# A nanobody against thymidylate kinase

The target was thymidylate kinase from an unclassified Candidatus Melainabacteria organism.

Target sequence: MYFITFEGIDGSGKTTQIDLLKKHFSGRKDVIFTANPGETQLGKELRKILLHRNDLKLSEINEMFLFFTGIQDNYEKVILPAISQEKNVLCDRYYDSTIAYQGFGRRLDINKILKLVEVTALPEPNLTILFRIDFDVFLERAEKKASKDKIESSKSQFYKSVISGYDELAKIHKNRYVVLDGLRPIELLHKQVIEVLKDRLNIC

Starting nanobody, numbered sequentially along the chain: QVQLQESGGGLVQAGGSLRLSCAASGSDVSSNDVTWYRQAPGKQREWVATMDKSGKLYYASSVEGRFTLSRDNAKNTVYLQMNSLKPEDTAVYYCNLYEGGQFYWGQGTQVTVSS

All structures and effects on binding were predicted by computation, and none was measured.

## The CDR loops and the target's C-terminal helix

The first round combined Asp33Asn in CDR1 with Tyr98Ile in CDR3 and scored below its parent, the starting nanobody. Asp33 had formed a salt bridge with target Arg184, while Tyr98 had rested against target Glu195 and Val196 and hydrogen-bonded to Asp199. The variant could not be placed reliably, but losing either the charge or the ring and its hydroxyl may have been costly.

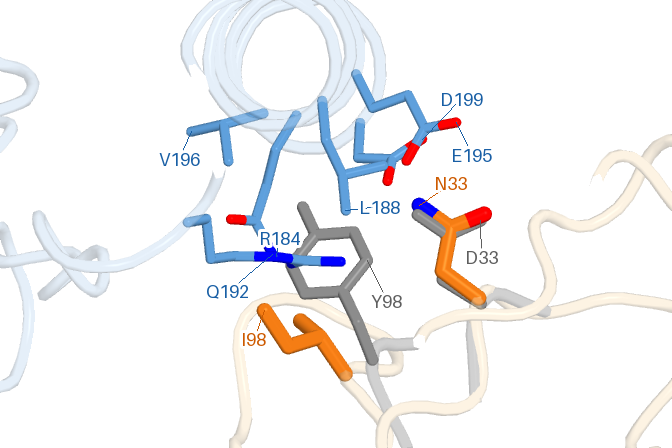
Asp33Asn and Tyr98Ile overlaid on the parent's pose, with old side chains gray, new ones orange, and target residues including Arg184 and Asp199 blue. Only one of the repeated predictions is pictured each time, with dashes for its possible hydrogen bonds; the text goes by what most predictions agree on, which may be fewer bonds.

Pairing Asp33Asn with Thr50Asn in CDR2 also scored below the parent. Thr50 had lain against target Leu188, a nonpolar side chain that probably suited threonine's methyl group better than an amide. The new contacts were uncertain, and the loss of Asp33 was an equally plausible cause.

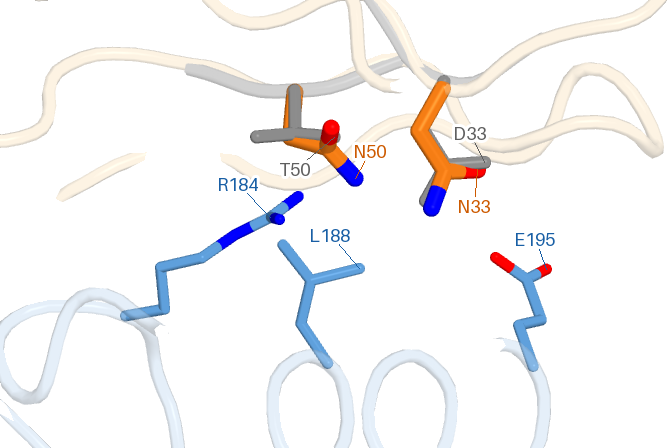
Thr50Asn and Asp33Asn on the parent's pose, near target Arg184, Leu188 and Glu195.

Lys53Asn in CDR2 and Gly101Ile in CDR3 together scored below the parent. Lys53 had paired with target Glu195, whereas Gly101 had only grazed target Val178, Asp199 and Arg200. No dependable structure emerged to distinguish the missing salt bridge from possible crowding in the loop.

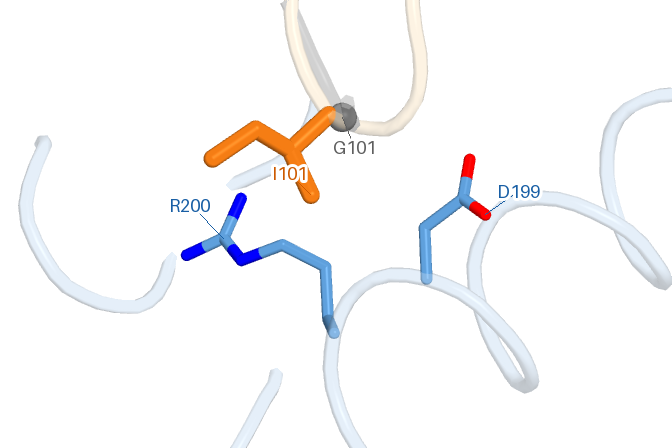
Gly101Ile on the parent's pose, beside target Asp199 and Arg200.

With Gly101Ser and Phe103Asn, the design scored about level with the parent, which was retained. Phe103 of CDR3 had contacted target Leu180 and Gln192, and Gly101 had been peripheral. Although the variant's placement was uncertain, the result suggested that the aromatic ring was dispensable.

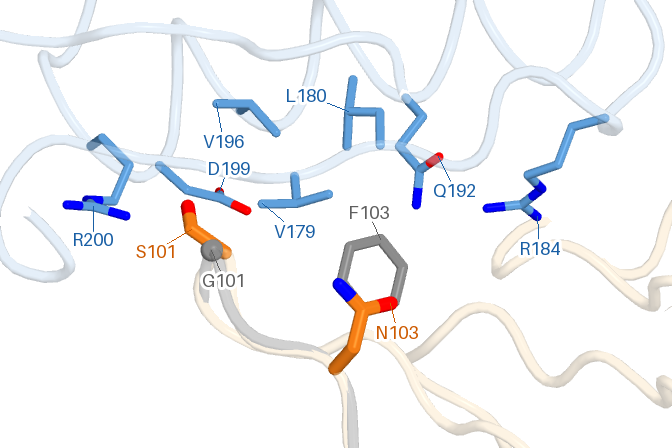
Phe103Asn and Gly101Ser on the parent's pose, near target Leu180, Arg184, Gln192 and Asp199.

The fifth round, Asp33Gly with Tyr98Leu, scored below the parent. Glycine could not replace the salt bridge to target Arg184, nor leucine the hydrogen bond to target Asp199. No reliable contacts were obtained, and the two effects could not be separated.

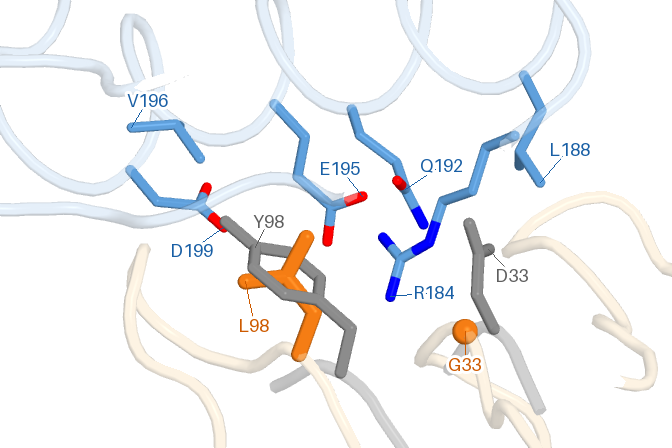
Tyr98Leu and Asp33Gly near target Arg184, Glu195, Val196 and Asp199.

A variant carrying Gly100Ala and Gly101Asp scored below the parent. Both binder glycines had brushed target Asp199 and Arg200. The new carboxylate may have been repelled by Asp199, or the loop may have lost useful flexibility, but the model was too uncertain to tell.

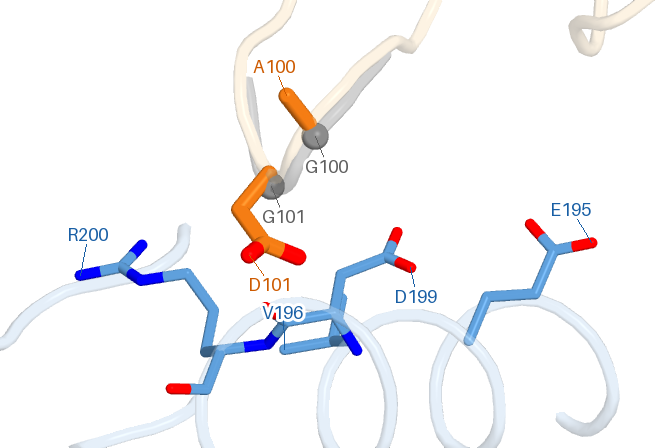
Gly101Asp and Gly100Ala on the parent's pose, near target Asp199 and Arg200.

Tyr58Arg with Gly100Ile likewise scored below the parent. Tyr58 in CDR2 had covered target Leu188 and hydrogen-bonded to Lys191, while Gly100 had made little contact. Arginine would bring a positive charge near that lysine, a possible penalty that could not be checked without a trustworthy pose.

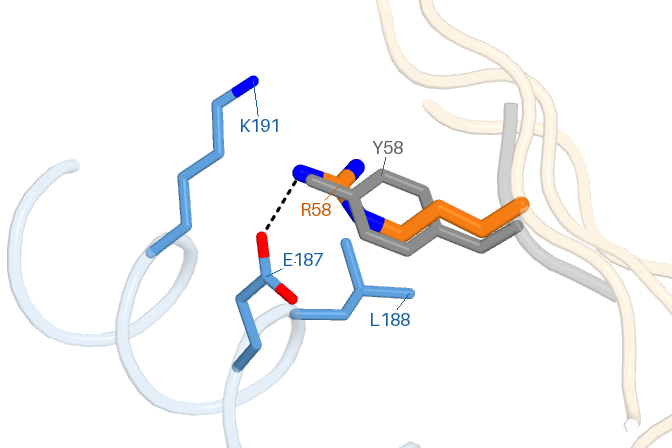
Tyr58Arg beside target Glu187, Leu188 and Lys191.

## Around target Arg184 and Leu188

The eighth round introduced Gly100Ser and Phe103Asp, scored above the parent, and supplied the new parent. Asp103 exchanged phenylalanine's packing against target Leu180 and Gln192 for a salt bridge with target Arg184, while Ser100 only skimmed target Asp199. Arg184 also gained hydrogen bonds from binder Tyr37 and Asn96 and lost that from Thr35. Elsewhere, binder Asp33 now hydrogen-bonded to target Gln192, and Tyr98 lost contact with target Val196. The polar network around the arginine was a likely source of the gain, although neither substitution was tested alone.

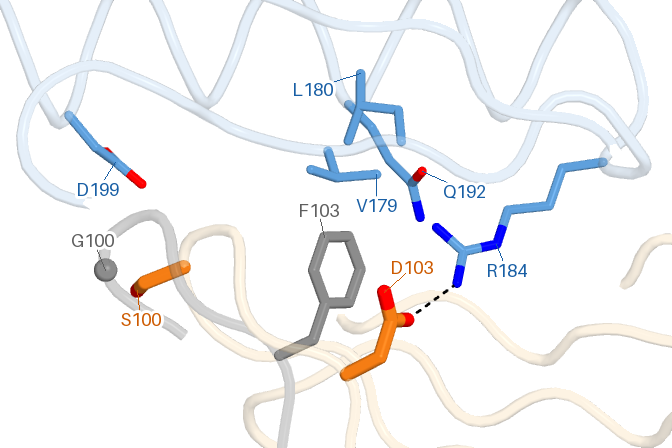
Phe103Asp and Gly100Ser near target Leu180, Arg184, Gln192 and Asp199.

Against this parent, Thr50Trp with Tyr98Gln scored far below. Thr50 had sat against target Leu188, and Tyr98 now lay on target Leu180 and Gln192. The variant had no credible pose; tryptophan may have been too bulky at the first site, and glutamine a poor replacement for a ring at the second.

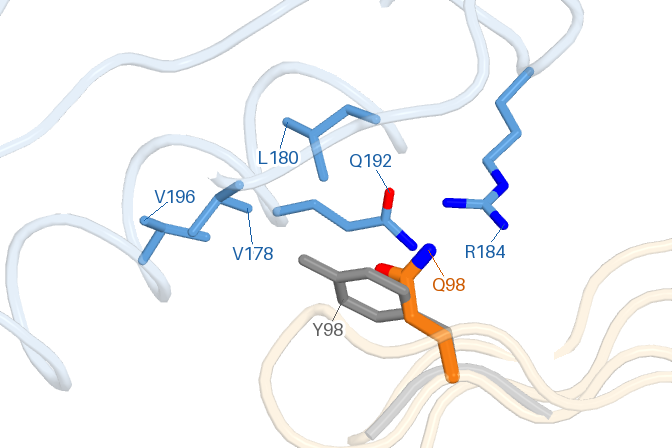
Tyr98Gln on the parent's pose, near target Leu180, Gln192 and Val196.

Next came Asp33Phe and Ser54Leu, which scored far below the parent. Asp33 had hydrogen-bonded to target Gln192, and Ser54 in CDR2 had just reached target Lys191. These polar neighbours were probably poor partners for large hydrophobic groups, though the new arrangement remained unresolved.

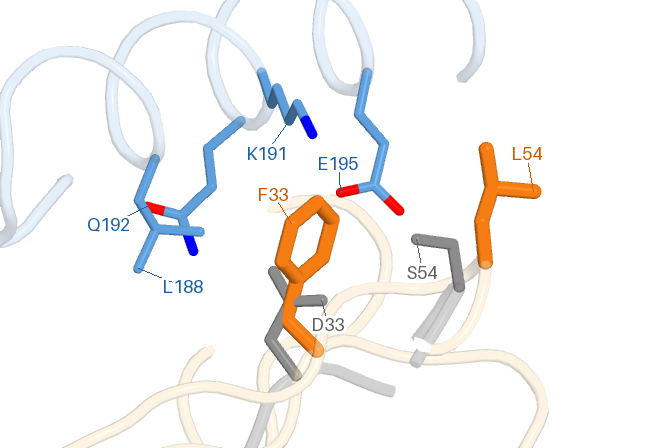
Asp33Phe and Ser54Leu near target Leu188, Lys191, Gln192 and Glu195.

The pair Ser100Met and Asp103Met also scored far below the parent. Methionine could not sustain the salt bridge to target Arg184, which seemed a greater loss than Ser100's slight contact with target Asp199. Neither new side chain could be located with confidence.

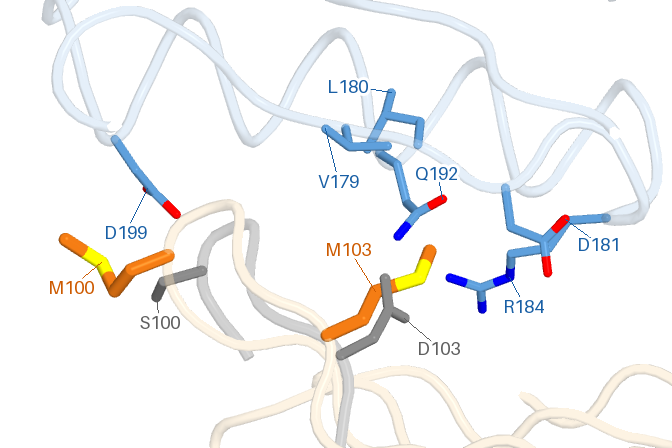
Asp103Met and Ser100Met near target Asp181, Arg184 and Asp199.

In the twelfth round, Asp33Arg with Tyr58Gln scored far below the parent. Arginine removed a like charge near target Glu195, but also replaced the hydrogen-bond partner of target Gln192. Glutamine lacked the ring that had covered target Pro185 and Leu188. Any electrostatic relief was apparently outweighed, although no reliable complex showed how.

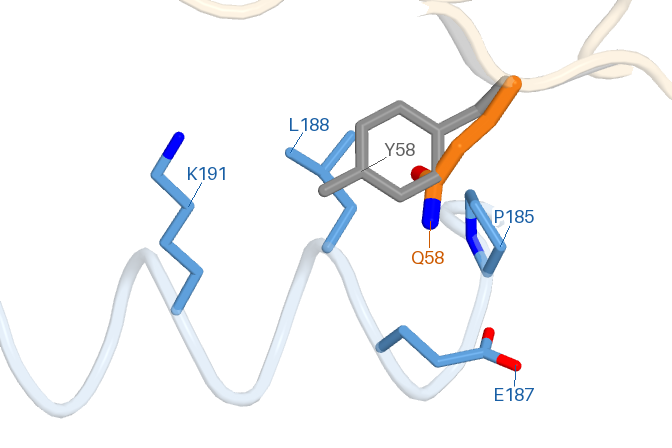
Tyr58Gln on the parent's pose, beside target Pro185 and Leu188.

Combining Tyr58Met with Tyr98Glu gave a design that scored far below the parent. It removed aromatic packing from both the target's Pro185–Leu188 and Leu180–Gln192 patches. The pose was uncertain, but Glu98 may additionally have been repelled by the acidic face of the target helix.

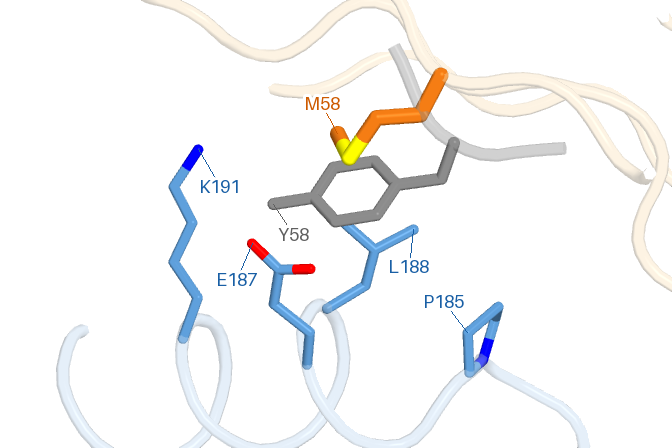
Tyr58Met beside target Pro185, Glu187, Leu188 and Lys191.

## The helix face from target Lys191 to Asp199, and the periphery

Asp52Glu and Ser54Glu, both in CDR2, scored far below the parent. Asp52 had formed a salt bridge with target Lys191, which Ser54 scarcely touched. Because glutamate preserved the charge at position 52, excess length or crowding of acidic groups was a reasonable inference, though no firm structure supported it.

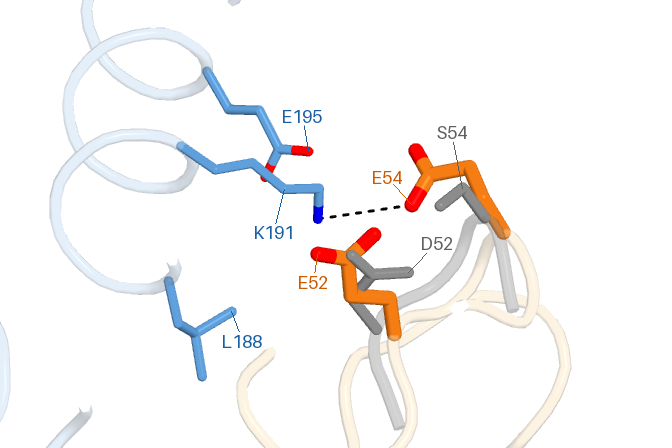
Asp52Glu and Ser54Glu near target Leu188, Lys191 and Glu195.

Ser54Asp with Tyr98Trp scored far above the parent, and both were carried forward. Trp98 kept tyrosine's contacts with target Leu180 and Gln192 and extended to Glu195 and Val196, so its larger ring spanned strand and helix. Asp54, like serine, only grazed target Lys191, though with a complementary charge. Binder Asp33 also no longer lay close to target Glu195. The broader packing offered the most visible explanation, but Asp54 may have shared the credit.

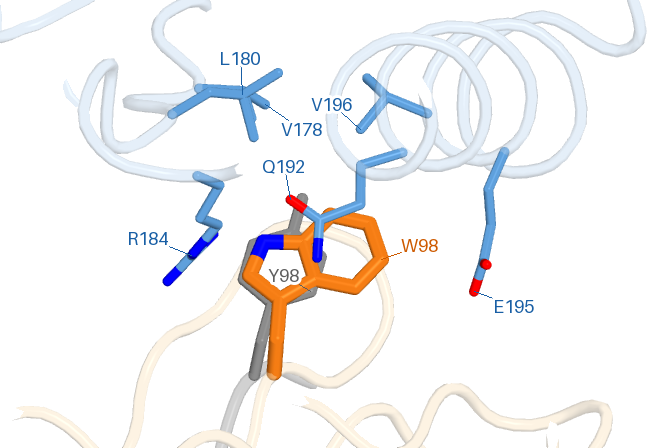
Tyr98Trp among target Leu180, Gln192, Glu195 and Val196.

The reversions Trp98Tyr and Ser100Gly scored far below the new parent. Tyrosine reached only target Leu180 and Gln192, and glycine lost the hydrogen bonds that Ser100 had by then formed with target Glu195 and Asp199. Binder Asp33 again approached Glu195. Asp54 was thus insufficient to hold the gain when both CDR3 residues were reverted.

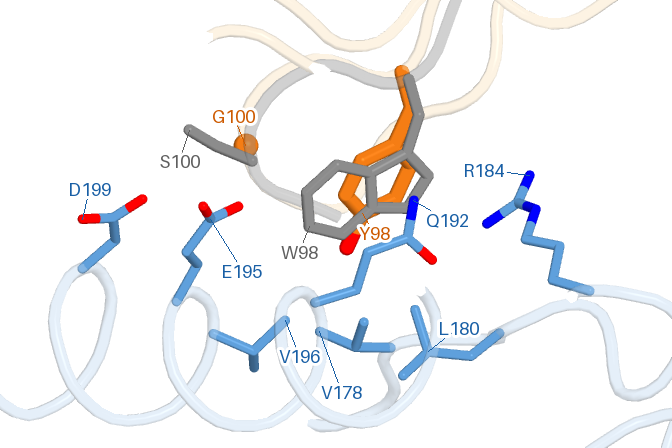
Trp98Tyr and Ser100Gly near target Leu180, Gln192, Glu195, Val196 and Asp199.

Asp28Ser in CDR1 and Glu99Lys in CDR3 scored above the parent and were kept. Neither position touched the target consistently before or after, so contacts did not explain the result. Reduced long-range repulsion from the target's acidic residues was one possibility.

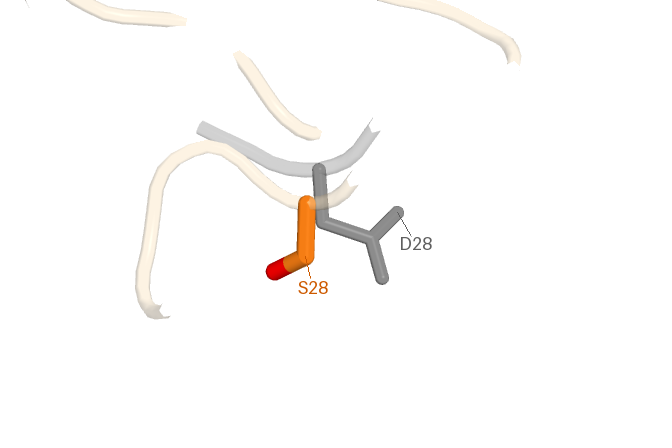
Asp28Ser, with no target residue near enough to be drawn.

Lys53Ser with Asp103Gly scored far below that parent. Ser53 hydrogen-bonded to target Lys191 in place of lysine's salt bridge to Glu195, and Gly103 offered nothing to target Arg184. Binder Asp33 lost its bond to target Gln192 and neared Glu195, while Trp98 exchanged contact with target Glu195 for Val178. The missing salt bridges probably drove the decline, in unknown proportions.

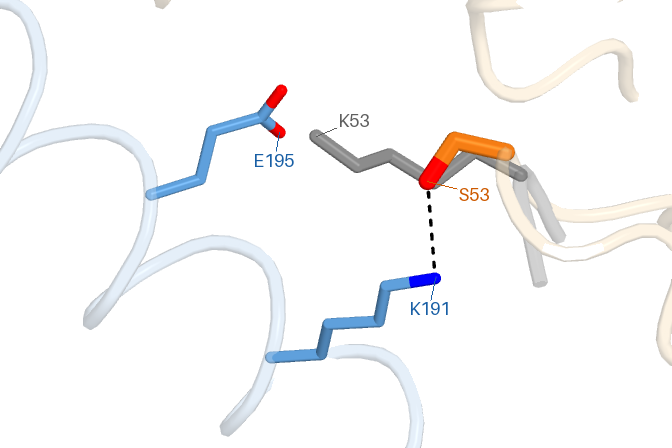
Lys53Ser beside target Lys191 and Glu195.

## The interface as a whole

The best design came from the seventeenth round and scored far above the starting nanobody, with a confidently predicted interface. It carried Asp28Ser, Ser54Asp, Tyr98Trp, Glu99Lys, Gly100Ser and Phe103Asp.

Final sequence: QVQLQESGGGLVQAGGSLRLSCAASGSSVSSNDVTWYRQAPGKQREWVATMDKDGKLYYASSVEGRFTLSRDNAKNTVYLQMNSLKPEDTAVYYCNLWKSGQDYWGQGTQVTVSS

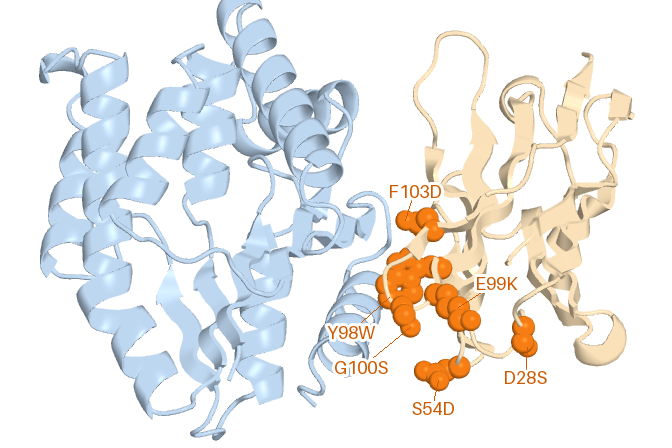
The final complex, with the target pale blue, the binder pale orange, and side chains that differ from the start as orange spheres.

The predictions favored aromatic packing surrounded by matched charges. In CDR3, this meant tryptophan at 98 across target Leu180, Gln192, Glu195 and Val196, a small hydrogen-bonding serine at 100 beside target Asp199, and aspartate at 103 facing target Arg184. A compact Thr50 and an aromatic Tyr58 covered target Leu188, with framework Trp47 against target Leu183 and Pro185.

Around this packing, binder Asp52 and Asp54 both formed salt bridges with target Lys191 in the final model, as did binder Lys53 with Glu195, Lys56 with Glu187, and Arg45 with Asp181. Binder Asp33 hydrogen-bonded to target Gln192, and Tyr37 to target Asp181 and Arg184.

Because substitutions always came in pairs, the preferences at single positions remained inferences. Within that limit, the predictions argued against non-aromatic residues at binder positions 58 and 98, bulky ones at 50 and 100, longer acids at 52 and 54, and removal of the charges of Asp33, Lys53 or Asp103.